The starting design is a 90-residue helical minibinder against a uroporphyrinogen III synthase domain-containing protein from Aureimonas.

Target: MARVLVLREPEDGARTAAILRARGHEPLLLPLQVVRPLVPPLGPEPVGGFLATSAHAAPWLAAHATGAGAPVLAVGARTAEALHARGIPDVIEGPGRAEDLVPLAEALRSRAPLVYAAGRVRLPDLERGLAARGVAVRALEVYDMADRRPTDEEIDRVLSGGVPDAVLLLSRRQAELFEALSSSRPALRSLGLRPLCLSEAVAARLDPSRRPEWGARPTLEDLLARLS

Starting binder: SDSSDSSISSLSQEISELMEEIYELMEEFKNQYPNNSHNGPEYLEMYRLFEEFFDELTDDFVDADDEEELEEVLELLEDFREILLDFLEQ

The predicted pose of the binder on its target:
């Protein structure tokens, strides 16, 4: 049994925590990232359909797409499941690649523009493909992934519940945020905390003196096997 | 079944190898930055977007539960690689 610090945004972190508990470990949740909903108005213009490339767009779409009476084209299964879970009735599931949404968007044959319920950070490939086909689209930024700085009170509460044995670092950004956090809280560095990194590339974001660890494959399964 | 487990392991390995390739391409893109005076600031902004997108795909990989989700991640990584290659050729 190990006490494992989980830094993922809350919904992802809850899934990781469930996996840790199933393996007999104790998750300690301290999110360093959060999905920030951006709440742009849809506006009064007619909408021919919606596009979604991430499950993170589902809350905004749940609030706006049903009233518009237009279908939602989802890039793949995960996004479609999130939309269905929110009660959106008219979802068209794409094959998993954003560029493959282009022929589906063309097939709608809508006279009104499509609305892309987009993240603030995105590749331009979908918008370029739609433009190349003459499909009118208007992007609305409906979510952002934001860095989150826990309060000193929150950190103290996590530490008072038990000394963590390890921390999961599942992306370069998480490793960078953790490094910054522990620089401001020397007690975290002095606890002998094992940094369990998804890959060597993630570990490279840490000071080598932290002696980061990673598994043979960049999978959560291989990483958690190191806790036995 | 056993064939499903083998496909998941094979896809995970393929994804891992592609992520290493993409990381190398991102480093190559970054290294062109100091010598591209015409597009210098735009290169830095594009590199930041590449890093954020790569981190997002890494999260998707960590969360993938089955063969279909792993195939989605693989396809997105293949698309990302092609975008990086296009930028490096310019």
């Amino acid at each position: 049994m190990a006490r494992v610090l989980v830094l993922r945004e809350p919904e992802d972190g809850a899934r990781t925590a469930a996996i840790l508990r199933a393996r007999g470990h104790e998750p300690l949740l301290l999110p360093l990232q959060v999905v920030r909903p951006l709440v742009p108005p849809l506006g009064p213009e007619p909408v021919g359909g919606f596009l979604a490339t991430s499950a993170h767009a589902a809350p905004w779409l749940a609030a706006h797409a049903t009233g518009a009476g237009a279908p939602v084209l989802a890039v793949g299964a995960r996004t479609a499941e999130a939309l269905h879970a929110r009660g959106i009735p008219d979802v068209i599931e794409g094959p998993g690649r954003a560029e493959d949404l282009v022929p589906l968007a063309e097939a709608l044959r809508s006279r009104a523009p499509l609305v892309y319920a987009a993240g603030r950070v995105r590749l331009p490939d979908l918008e370029r493909g739609l433009a190349a086909r003459g499909v009118a689209v208007r992007a609305l930024e409906v979510y952002d992934m934001a860095d989150r700085r826990p309060t000193d009170e929150e950190i103290d509460r996590v530490l008072s519940g038990g000394v963590p044995d390890a921390v999961l670092l599942l992306s370069r950004r998480q490793a960078e945020l953790f490094e910054a956090l522990s620089s401001s809280r020397p007690a975290l560095r002095s606890l002998g905390l094992r940094p369990l990194c998804l890959s060597e590339a993630v570990a490279a974001r840490l000071d080598p003196s932290r002696r980061p660890e990673w598994g043979a494959r960049p999978t959560l399964e291989d990483l958690l096997a190191r806790l036995s | 079944s056993d064939s499903s487990d083998s496909s998941i392991s094979s896809l995970s390995q393929e994804i891992s190898e592609l992520m290493e390739e993409i990381y190398e391409l991102m480093e190559e893109f970054k290294n062109q930055y100091p010598n591209n005076s015409h597009n210098g600031p735009e290169y830095l902004e594009m590199y930041r977007l590449f890093e954020e997108f790569f981190d997002e795909l890494t999260d998707d990989f960590v969360d993938a539960d089955d063969e279909e989700e792993l195939e989605e991640v693989l396809e997105l990584l293949e698309d990302f690689r092609e975008i990086l290659l296009d930028f490096l050729e310019q």

The binder's first helix touches target Arg172, Arg217 and Pro218. Its second lies across target Val121, Leu123, Leu170 and Leu198 and pairs acidic side chains with Arg8 and Arg15, while its third reaches target Arg78 and Arg97. Nothing here was made or tested, so all structures and binding effects are predictions.

Each candidate edits the parent sequence, the best binder so far, and is compared with it.

## Position 69

Problem: Is the Glu69→Gly candidate a tighter or looser binder than the parent sequence?

Solution: Neither; predicted affinity is about level, and the edit is dropped. Glycine gives up a salt bridge with target Arg78 but also escapes the like charge of target Glu81, so the effects may cancel.

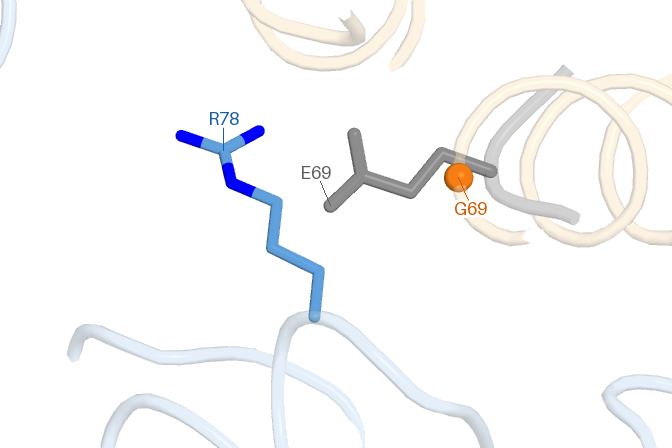
Glu69→Gly near target Arg78, with the old side chain gray, the new one orange and target residues blue. Here and below, any dashes link polar atoms that lie close in one sampled model; the text follows the consensus of the predictions, so the two can differ.

## Position 79

Problem: What happens to binding with Asp79→Ser?

Solution: It is predicted to stay level, so the parent sequence remains. Aspartate pairs with target Arg97 but sits near Glu99. Serine hydrogen-bonds to target Asp125 instead, apparently an even trade.

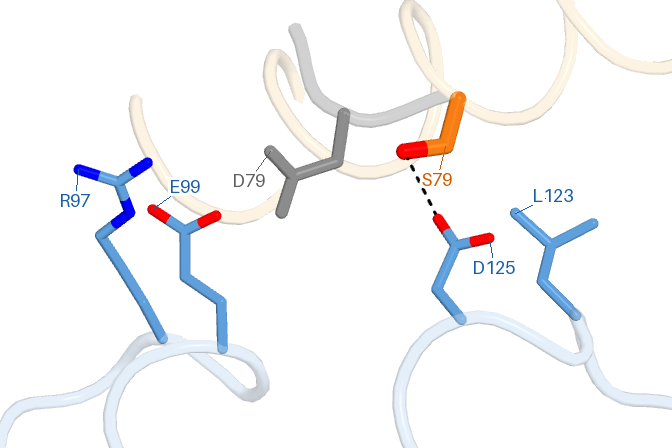
Asp79→Ser with target Arg97, Glu99, Leu123 and Asp125.

## Position 68

Problem: If Glu68→Tyr were the only difference, would binding remain the same?

Solution: Yes, roughly, in the prediction, and the edit is not kept. Tyrosine removes a like charge near target Glu93, but its ring only grazes Ala77, Pro95 and Gly96.

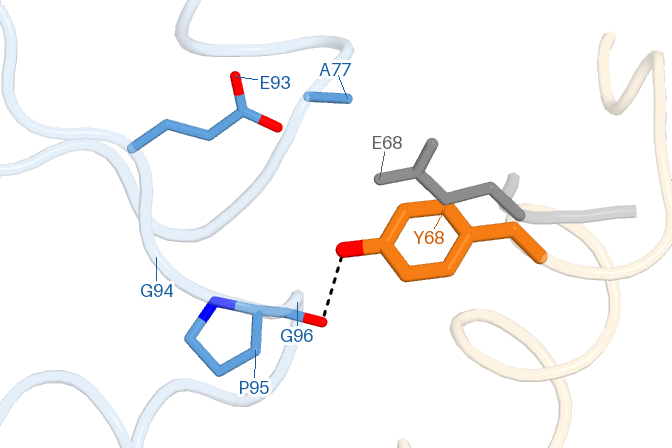
Glu68→Tyr near target Ala77, Glu93, Pro95 and Gly96.

## Position 58

Problem: How does Thr58→Trp change binding?

Solution: It erodes predicted binding and is discarded. Threonine, on the second helix, brushes target Leu170 and Leu198. Tryptophan may be too bulky, but this candidate cannot be placed reliably, so the cause is uncertain.

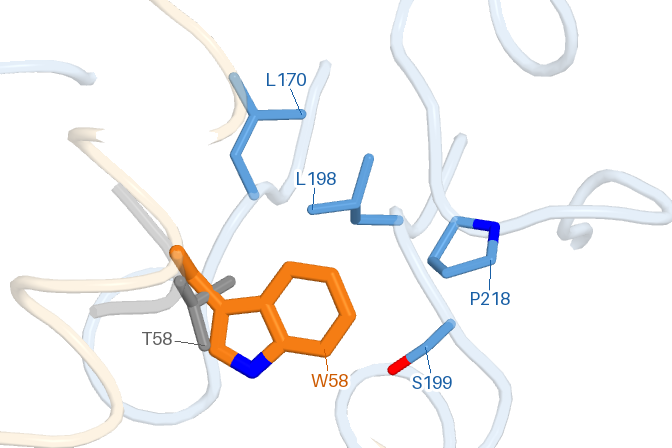
Thr58→Trp near target Leu170 and Leu198.

## Position 52

Problem: Does binding survive Glu52→Tyr intact?

Solution: Yes, it is predicted to be about unchanged, and the parent sequence stays. Glutamate rests against target Val121 and Arg173; tyrosine keeps only the Val121 contact.

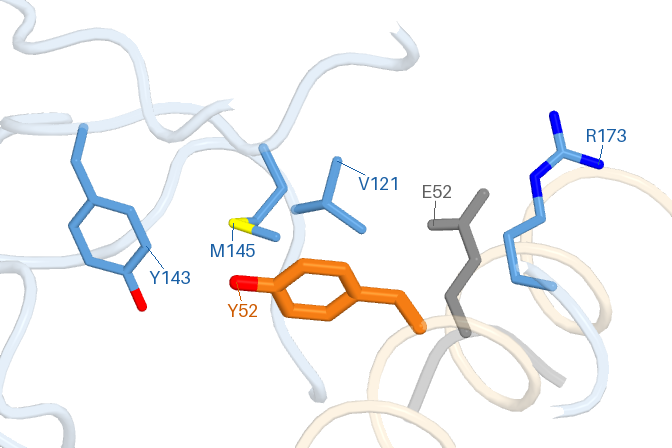
Glu52→Tyr beside target Val121 and Arg173.

## Position 19

Problem: Does Met19→Tyr make a tighter or looser binder?

Solution: Much tighter, by prediction, and this becomes the parent sequence. Methionine, on the first helix, makes no lasting target contact. Tyrosine lies against target Ser199 and Pro218 and hydrogen-bonds to Ser199. A rigid ring with a polar tip seems to suit this partly polar patch, even though binder Ser9 loses its hydrogen bond to target Arg217.

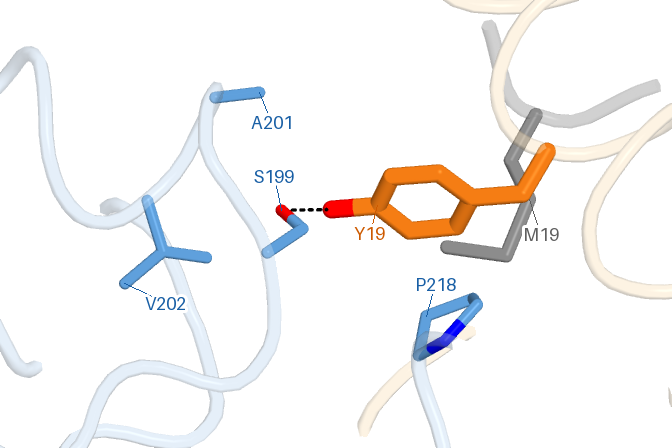
Met19→Tyr with target Ser199, Ala201 and Pro218.

## Position 53

Problem: What becomes of binding with Phe53→Tyr?

Solution: It is expected to stay level, so phenylalanine remains. Both rings rest on target Leu123, and the hydroxyl finds no evident partner.

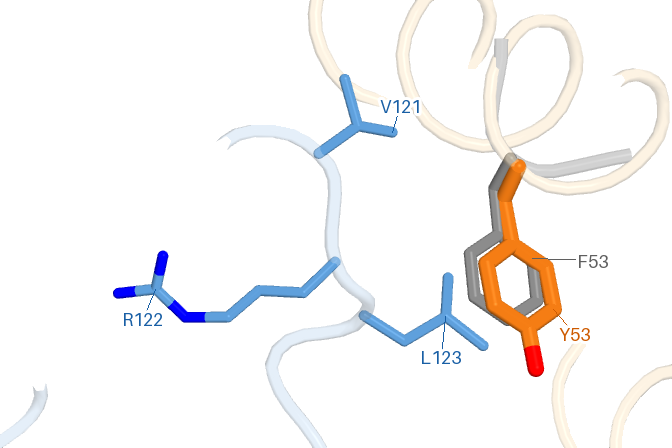
Phe53→Tyr beside target Val121, Arg122 and Leu123.

## Positions 9 and 79

Problem: Would binding remain the same with Ser9→Glu + Asp79→Ser?

Solution: No, it is predicted to increase, and both edits enter the parent sequence. Glu9 forms a salt bridge with target Arg217, where serine had no stable contact. Ser79 removes a like charge near target Glu99 and lightly touches Leu123 and Asp125. Asp79→Ser alone was neutral earlier, which points toward Glu9, but Ser9→Glu is never tried alone.

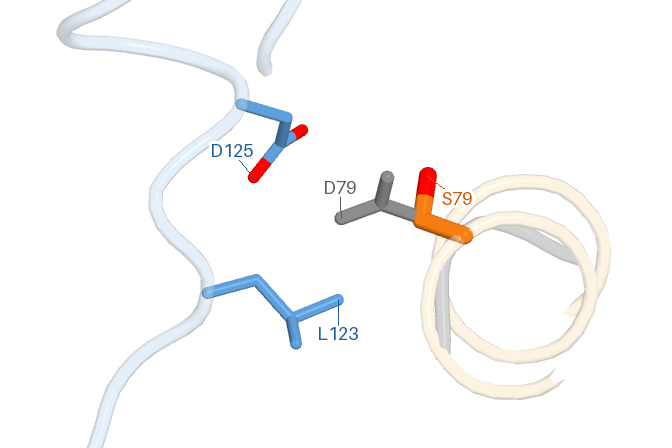
Asp79→Ser near target Leu123 and Asp125, with the old binder laid onto the new pose.

## Position 63

Problem: How does Asp63→Asn affect binding?

Solution: It sharply erodes predicted binding and is discarded. Aspartate, on the second helix, forms salt bridges with target Arg8 and Arg15, despite nearby Asp12. Asparagine has a similar shape and still hydrogen-bonds in this cluster, so the missing negative charge is the likely cause.

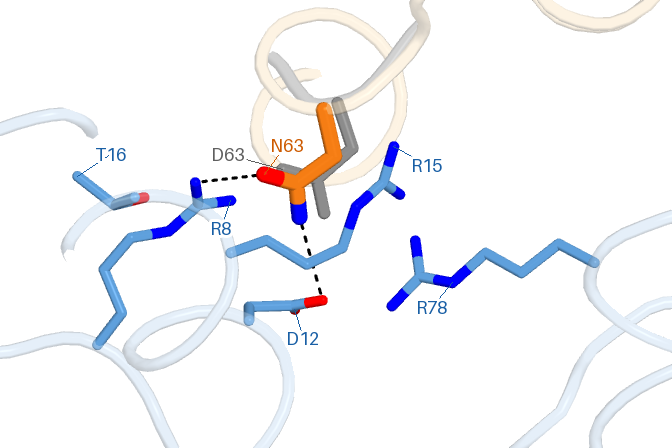
Asp63→Asn among target Arg8, Asp12, Arg15 and Arg78.

## Position 23

Problem: Does binding come through Tyr23→Phe intact?

Solution: No, it weakens in the prediction, so tyrosine stays. Both rings lie against target Arg172 and Ala201, and these contacts do not explain the loss.

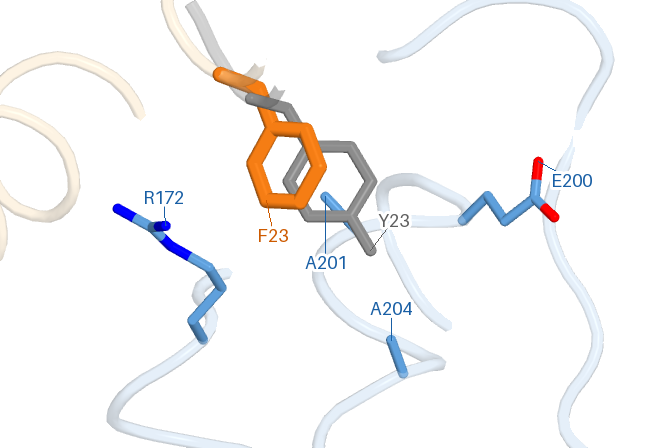
Tyr23→Phe beside target Arg172 and Ala201.

## Positions 63 and 72

Problem: Is the Asp63→Ile + Glu72→Asp candidate tighter or looser?

Solution: Far looser, as modelled, and neither edit is kept. Isoleucine touches target Arg15 but cannot replace the salt bridges with Arg8 and Arg15. The shorter Asp72 keeps only a glancing contact with target Gly96. Charge loss at 63 fits the asparagine result, though either edit could contribute.

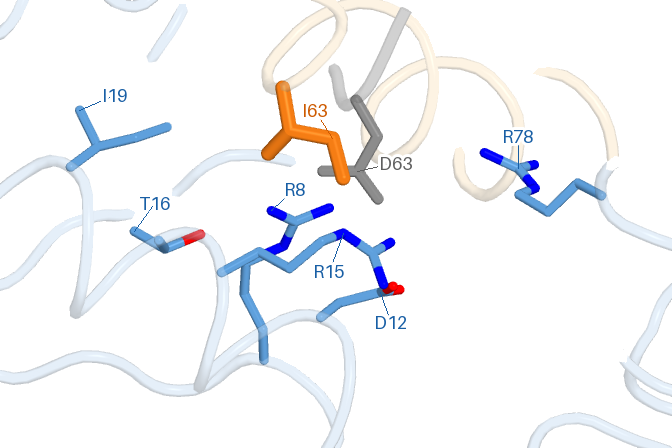
Asp63→Ile among target Arg8, Asp12, Arg15 and Arg78.

## Position 56

Problem: What happens when the binder carries Glu56→Trp?

Solution: Binding is predicted to deteriorate, and the edit is dropped. Glutamate rests on target Val121, whereas tryptophan contacts Asp144 and Met145. Binder Phe54 and Asp55 also lose contacts with target Arg172, suggesting that the large ring disturbs the second helix's fit.

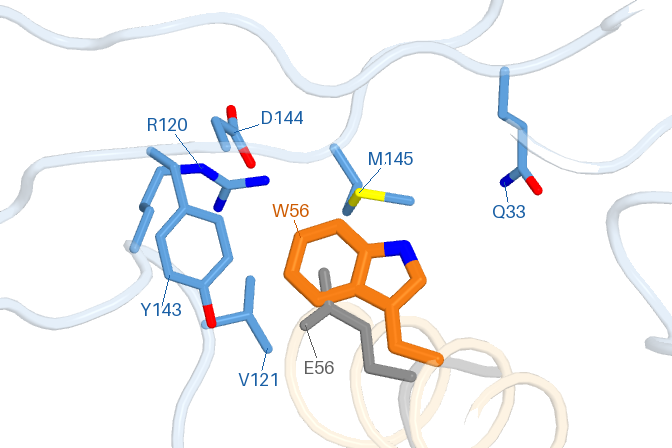
Glu56→Trp near target Val121, Asp144 and Met145.

## Position 52 again

Problem: With Glu52→Arg as the only difference, would binding remain the same?

Solution: No, predicted binding decreases, so glutamate stays. In this parent sequence, Glu52 pairs with target Arg120. Arginine pairs with target Asp144 instead and still touches Val121, but binder Phe53 and Phe54 lose some packing. Since uncharged tyrosine was tolerated earlier, the trouble may be a positive charge near Arg120.

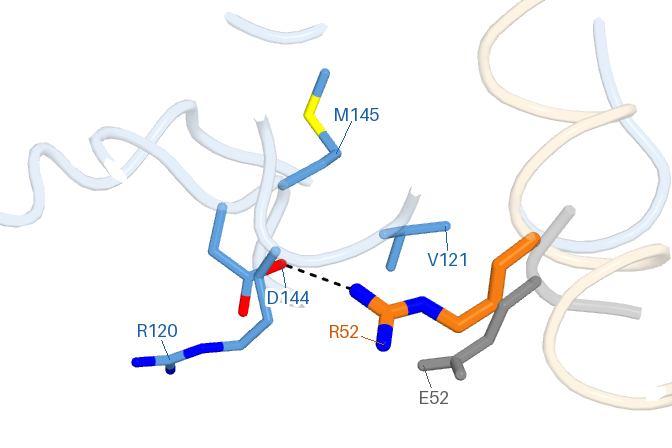
Glu52→Arg with target Arg120, Val121 and Asp144.

## Position 71

Problem: How does Glu71→Arg change binding?

Solution: It erodes computed binding and is not kept. Glutamate, on the third helix, skims target Arg97, while arginine makes no lasting contact. Even a loose attraction between opposite charges may be useful here.

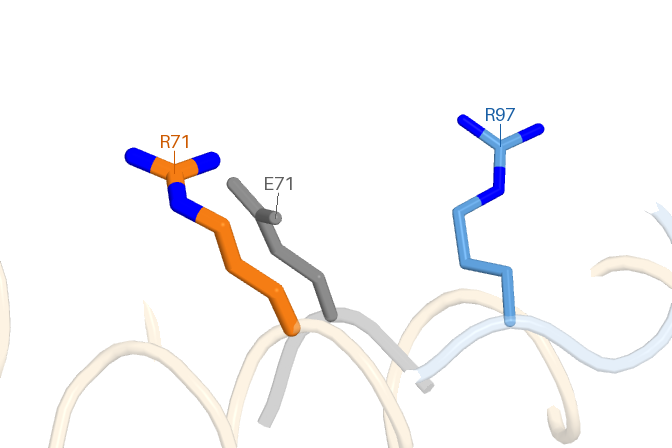
Glu71→Arg near target Arg97.

## Positions 20 and 71

Problem: Does binding survive Glu20→Met + Glu71→Gln intact?

Solution: No, it is predicted to weaken, and both edits are dropped. Glu20 grazes target Ser199 and Glu71 grazes target Arg97; neither replacement holds a contact. Losing negative charge near the target's arginines may matter, but the edits' effects cannot be separated.

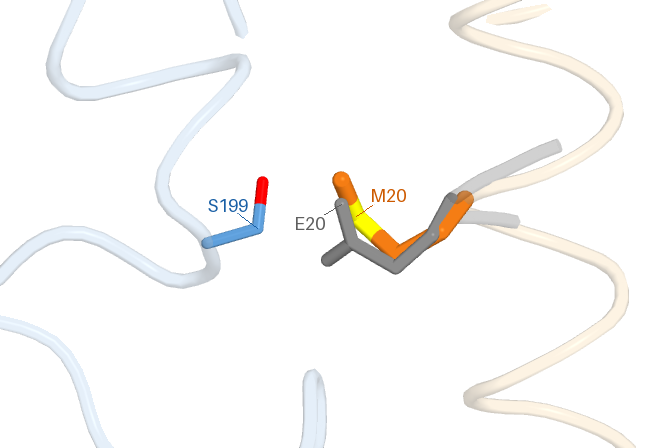
Glu20→Met near target Ser199.

## Position 59

Problem: Does Asp59→Tyr give a tighter or looser binder?

Solution: Tighter, by prediction, and the edit is kept. Aspartate pairs with target Arg8 but sits near the like charge of Asp12. Tyrosine lies against target Arg8, Leu170 and Ser171 and hydrogen-bonds to Gln33, Ser171 and Gln174. Binder Leu57 and Phe61 also gain contacts with target Leu123 and Thr219, respectively. This broader fit appears to outweigh the lost salt bridge.

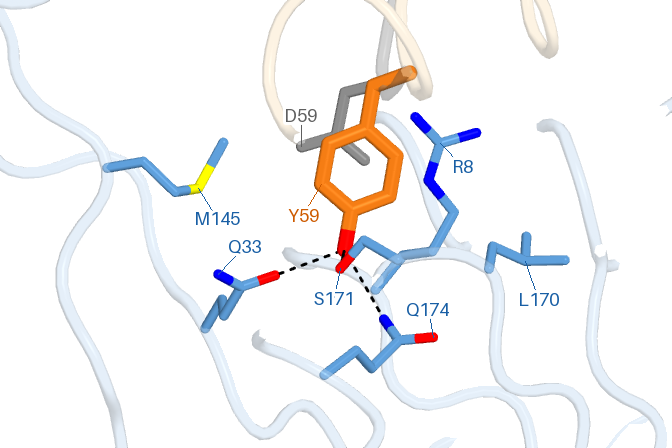
Asp59→Tyr among target Arg8, Gln33, Leu170, Ser171 and Gln174.

## What the target wants

The best design carries Ser9→Glu + Met19→Tyr + Asp59→Tyr + Asp79→Ser. It has a confidently modelled interface and is predicted to bind far better than the start.

Final binder: SDSSDSSIESLSQEISELYEEIYELMEEFKNQYPNNSHNGPEYLEMYRLFEEFFDELTYDFVDADDEEELEEVLELLESFREILLDFLEQ

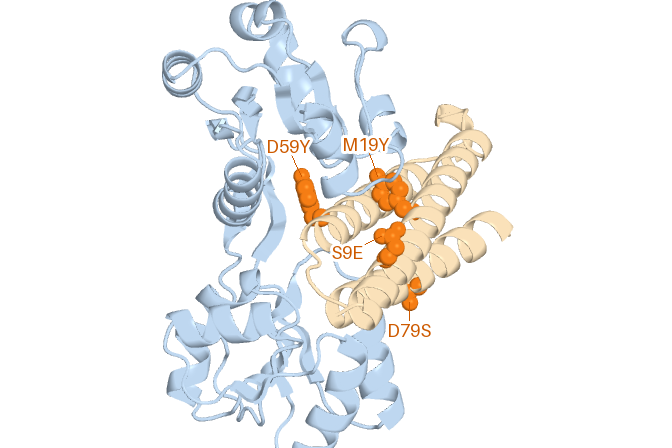
The final complex, with the target pale blue, the binder pale orange and side chains that differ from the start as orange spheres.

The predictions favor tyrosine where a ring can both pack and hydrogen-bond: binder position 19 at target Ser199 and Pro218, and position 59 at target Gln33, Ser171 and Gln174. They also prefer tyrosine to phenylalanine at 23. Binder Phe53, Leu57, Leu76 and Phe80 cover target Leu123, though of these only 53 is varied, and it accepts either phenylalanine or tyrosine.

Acidic side chains suit the target's arginines, most clearly binder Asp63 against Arg8 and Arg15, and more tentatively Glu9 against Arg217 and Glu71 near Arg97. Binder positions 68, 69 and 79 tolerate the uncharged replacements tried. The predictions argue against removing the charge at 63, placing arginine at 52 or 71, or introducing tryptophan at 56 or 58.